Q: The target is the probable chemoreceptor glutamine deamidase CheD from Thermodesulfobium, with this sequence: MAEYFCGMGEWAVGQAGDILCARGLGSCIGLVLIDNKKRMAAMAHVMLPSSNGKTDMPTKYADTAVNFLLEQLRKNGSSMDISSKMAGGAKMFNVSESSLLDIGRRNAEALENSLKEAGITLVSKDVGGSFARTVTFDVMKRKFLVKTIGRGEVEI

The starting binder is a nanobody, numbered sequentially along its chain: QVQLVESGGGLVQAGGSLRLSCAASGSTYSMALVGWYRQAPGKQRDFLAVIYSDGDTEYADSVKGRFTISRDNAKNTAYLQMNSLKVEDTAVYYCAAVFDEDPDRLYWGQGTQVTVSS

A: Every structure and every effect on binding here comes from computation, not experiment.

Q: Assuming the nanobody's T57M variant were built, would it beat the starting design at binding the target?

A: Most likely, yes, so it becomes the running best. Neither threonine nor methionine at this CDR2 position makes steady contact with the target, so any benefit is probably indirect. Elsewhere, binder A32 settles against target L48, and binder S53 loses a hydrogen bond to target N52.

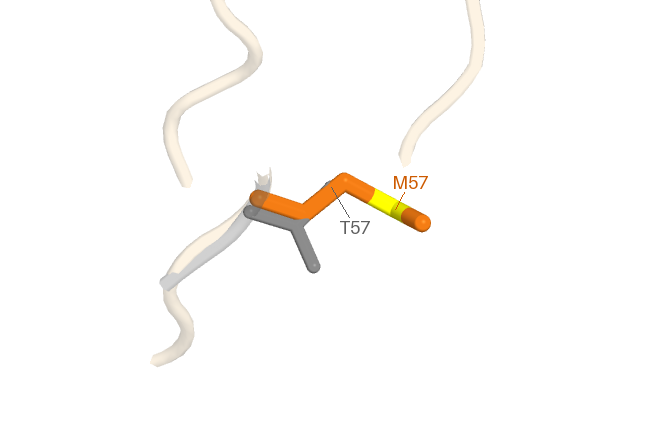
T57M, with no target residue near enough to draw; close-ups show old side chains in gray, new ones in orange and target residues in blue. These views use one predicted model apiece and draw its polar contacts as dashes; the description keeps to bonds found in a majority of the models.

Q: Should A32S, in CDR1, be considered a downgrade from the running best?

A: Yes, a predicted downgrade, and alanine stays. Both side chains rest on target L48, where a polar hydroxyl may be less welcome than a plain methyl group. Binder E58 gains a salt bridge to target R105 and binder D100 reaches target L48, evidently without compensating.

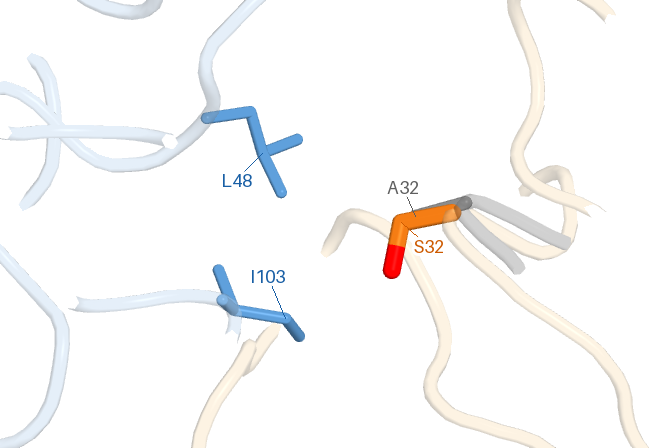
A32S beside target L48 and I103.

Q: Would a variant with D54L in CDR2, plus P103W and D104K in CDR3, bind less well than the running best?

A: Yes, far less well by prediction, so it is dropped. Binder D54 had a salt bridge to target R106, P103 nestled against target C28, M47 and I103, and D104 hydrogen-bonded to target S27. The variant has no reliable pose. Removing two acids and adding a bulky ring could each hurt, but their effects can't be separated.

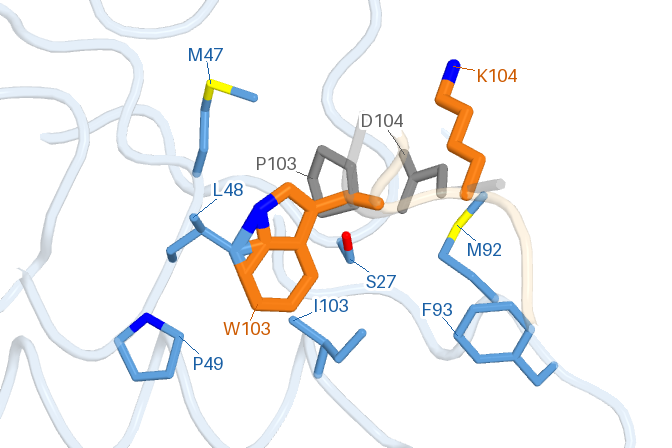
P103W and D104K among target S27, M47, L48, M92, F93 and I103.

Q: For binding, is L106M in CDR3 an upgrade or a downgrade?

A: Neither; the models show a sideways move, and leucine stays. Leucine touches target F93 and L101, while methionine keeps only F93. A flexible hydrophobic side chain appears to serve about as well as a branched one.

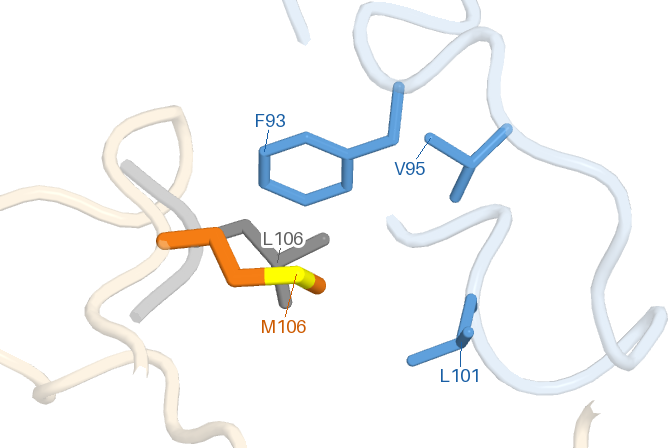
L106M near target F93, V95 and L101.

Q: With V98F, also in CDR3, does the nanobody hold on more tightly?

A: Seemingly not; its predicted grip loosens sharply, and valine stays. Valine fits against target F93 and I103, whereas the phenylalanine variant can't be placed with confidence. Both are hydrophobic, so the likely trouble is a ring too large for the space.

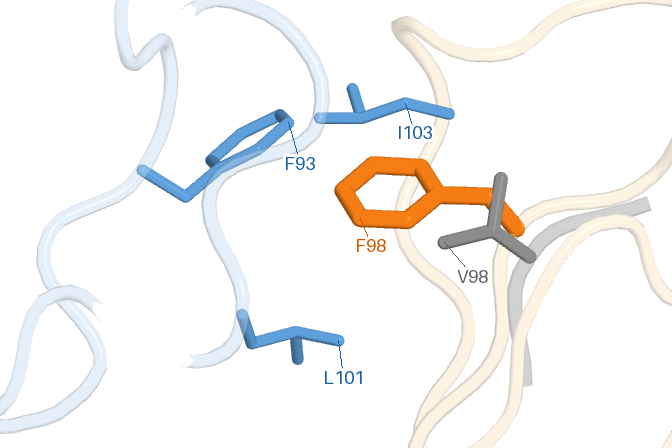
V98F with target F93, L101 and I103.

Q: Is Y52D, in CDR2, an upgrade over the running best?

A: Yes, a large predicted upgrade, and it joins T57M in the running best. The tyrosine lay against target R106 and hydrogen-bonded to the backbone of target L100. Aspartate instead forms a salt bridge with R106, while binder D56 gives up its own. Binder D54 and E58 gain hydrogen bonds to target S50 and S98, respectively. A short acid plausibly suits the positive arginine better and lets the loop settle.

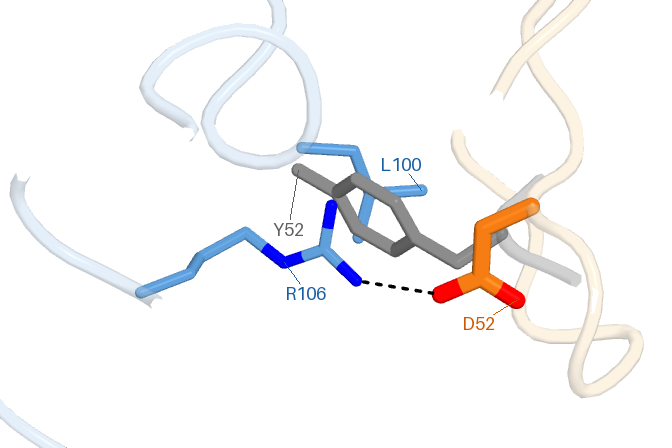
Y52D next to target L100 and R106.

Q: If S30N in CDR1 were combined with D100E and D104V in CDR3, would that beat the running best?

A: Probably not; it is expected to fall far short, and none is kept. Binder S30 only grazed target K54, but D100 had a salt bridge and a backbone hydrogen bond to target K60, and D104 bonded to target S27. No dependable pose emerges. Valine can't supply those side-chain bonds to S27, which is one possible cause among three swaps.

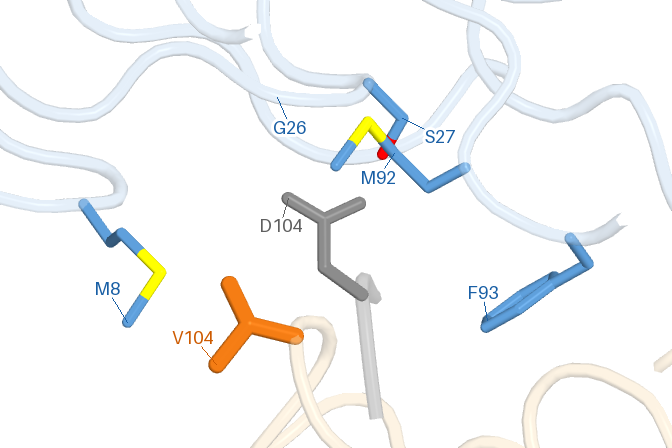
D104V, laid onto the earlier design's pose, near target G26, S27, M92 and F93.

Q: Should Y29F, in CDR1, count as a downgrade?

A: No, essentially a lateral move in the predictions, so tyrosine remains. Neither ring engages the target steadily, which may be why the hydroxyl isn't missed.

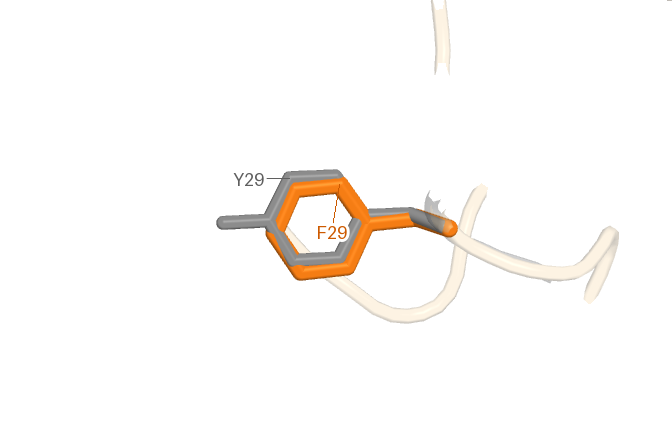
Y29F, with no target residue close enough to show.

Q: Would S53A in CDR2, with D100W and P103I in CDR3, bind less well?

A: Yes, much less well as modelled, and the set is discarded. Binder position 53 loses its backbone hydrogen bond to target N52. Tryptophan leans on target L48, K60 and Y61, but lacks aspartate's salt bridge and hydrogen bond to K60. The new isoleucine touches target M47 and L48, giving up proline's contacts with target C28 and I103. Added bulk apparently can't replace the charge pairing and close fit, though no single swap can be blamed.

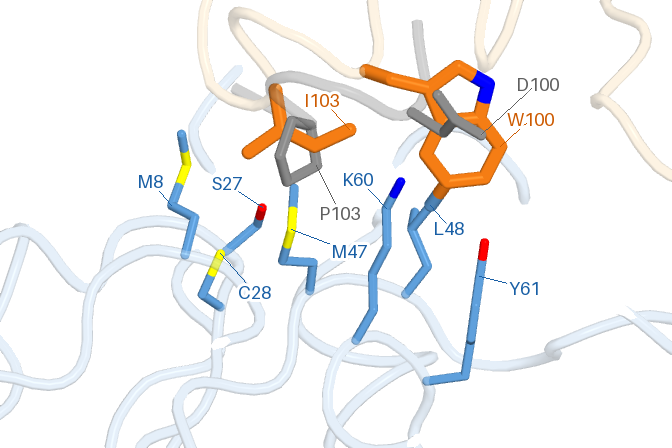
P103I and D100W among target C28, M47, L48, K60 and Y61.

Q: Is F99L, in CDR3, an upgrade or a downgrade?

A: Neither; it is computed to be level, and phenylalanine stays. Neither residue has a lasting target contact. Binder E58 loses a hydrogen bond to the backbone of target L100, at no evident cost.

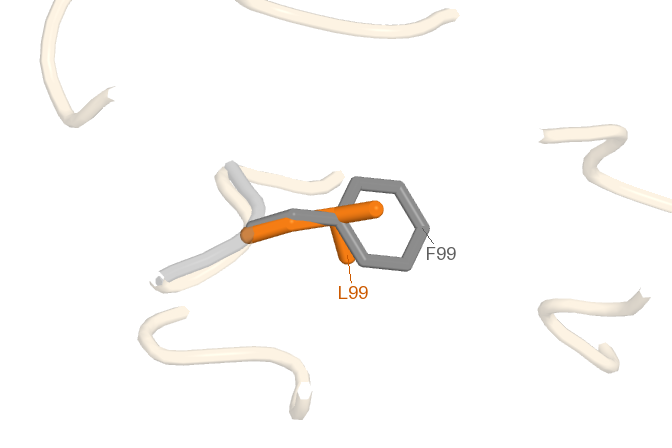
F99L, with no target residue within drawing range.

Q: Does D54N in CDR2, together with E101N and R105L in CDR3, tighten the hold?

A: Seemingly not; the predicted grip stays similar, so the running best stands. Asparagine at binder position 54 keeps the hydrogen bond to target S50 and also touches target N52. Binder position 101 only brushes target M8 and M47, and 105 only brushes F93, before and after. None of the three charges was in a salt bridge with the target, which may make them dispensable.

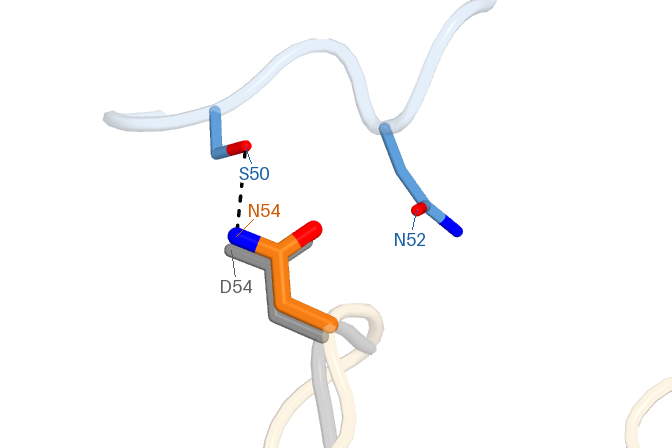
D54N beside target S50 and N52.

Q: Are S30Y, E58V and D104E, one in each CDR, together an upgrade?

A: No, a large predicted downgrade, and they are left behind. The tyrosine now rests on target K54. Valine at binder position 58 keeps contact with target L100 but loses glutamate's hydrogen bonds to target S98, S99 and L100. The longer acid at 104 bonds to the backbone of target G26, S27 and C28 but leaves M92, while binder P103 slips off target C28 and I103. The lost bonds, a displaced CDR3 or both could be responsible.

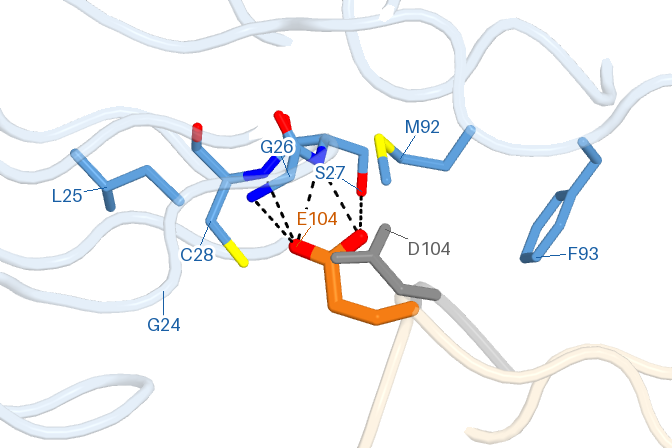
D104E with target G26, S27, C28, M92 and F93.

Q: Would a nanobody carrying D100H, E101P and P103M, all in CDR3, outdo the running best?

A: Probably not; it is predicted to fall well short and is set aside. Histidine loses aspartate's hold on target K60, and position 101 stays peripheral. Methionine touches target L48 and makes a backbone hydrogen bond to S27, abandoning proline's hydrophobic contacts. The whole pose shifts, with binder L33 leaving target L100 and I103 for F93. Together, the swaps may reshape the loop that positions the nanobody.

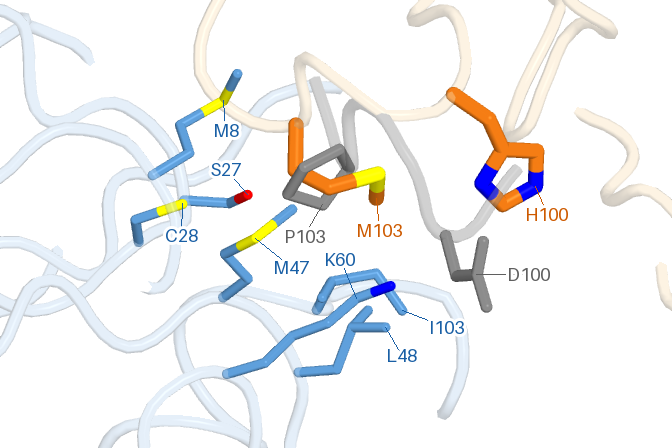
P103M and D100H near target S27, C28, M47, L48, K60 and I103.

Q: Should V50I in CDR2, with F99L and L106M in CDR3, be considered a downgrade?

A: No, a predicted upgrade, and all three enter the running best. Valine touched target L100, and the larger isoleucine also reaches target L101. Binder position 99 still has no steady contact, and 106 stays on target F93. Binder D100 gains a hydrogen bond to target Y61, and D102 meets target M8. The two CDR3 swaps were neutral separately, which hints at V50I, but it isn't tested alone and the combination may matter.

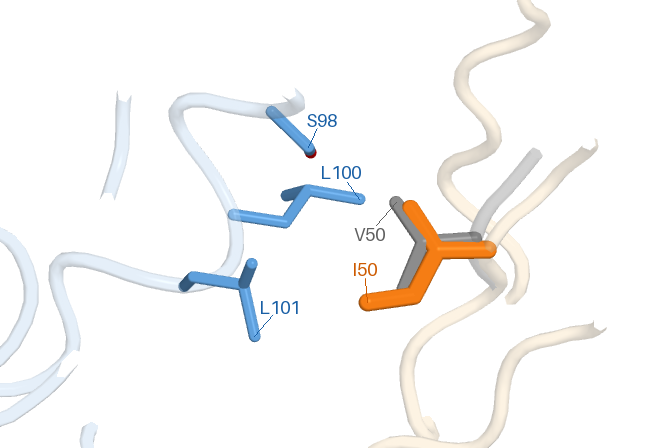
V50I beside target S98, L100 and L101.

Q: Would I50S then bind less well than the running best?

A: No, about as well by prediction, and isoleucine stays. Serine trades contact with target L100 and L101 for a hydrogen bond to target S98, and binder E58 regains its bond to the backbone of L100. Polar gains may offset the lost packing, so this position doesn't seem to require a hydrophobic residue.

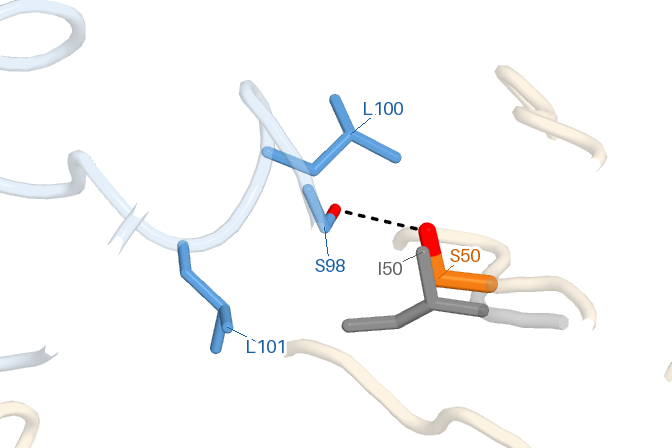
I50S alongside target S98, L100 and L101.

Q: Which design comes out best overall?

A: The one with V50I, Y52D, T57M, F99L and L106M. It has a confidently modelled interface and is predicted to bind far better than the start. Its sequence is: QVQLVESGGGLVQAGGSLRLSCAASGSTYSMALVGWYRQAPGKQRDFLAIIDSDGDMEYADSVKGRFTISRDNAKNTAYLQMNSLKVEDTAVYYCAAVLDEDPDRMYWGQGTQVTVSS

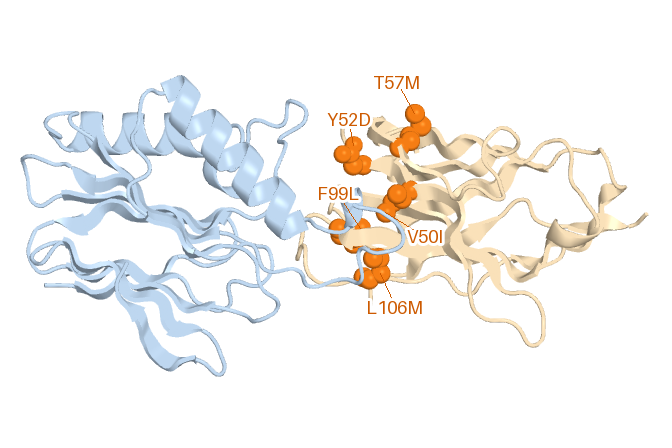
The final complex, with the target in pale blue, the binder in pale orange and the side chains that differ from the start as orange spheres.

Q: What does this target want from a binder?

A: The predictions favor well-placed acids around a compact hydrophobic core. The clearest gain is aspartate at binder position 52, facing target R106. They also favor keeping binder D100 on target K60 and Y61, D104 on target S27, and E58 on target S98 and S99, though those three were only changed alongside other residues.

In the core, they favor binder A32 on target L48, L33 on target L100, L101 and I103, V98 on target F93 and I103, and P103 against target C28 and M47. There is latitude elsewhere in the binder: isoleucine or serine at 50, leucine or methionine at 106, and aspartate or asparagine at 54. Methionine is preferred at 57 for reasons the contacts don't reveal.

The predictions argue against a large ring at binder position 98, a hydroxyl at 32, and combinations that replace D100, P103 or D104, all of which fared far worse.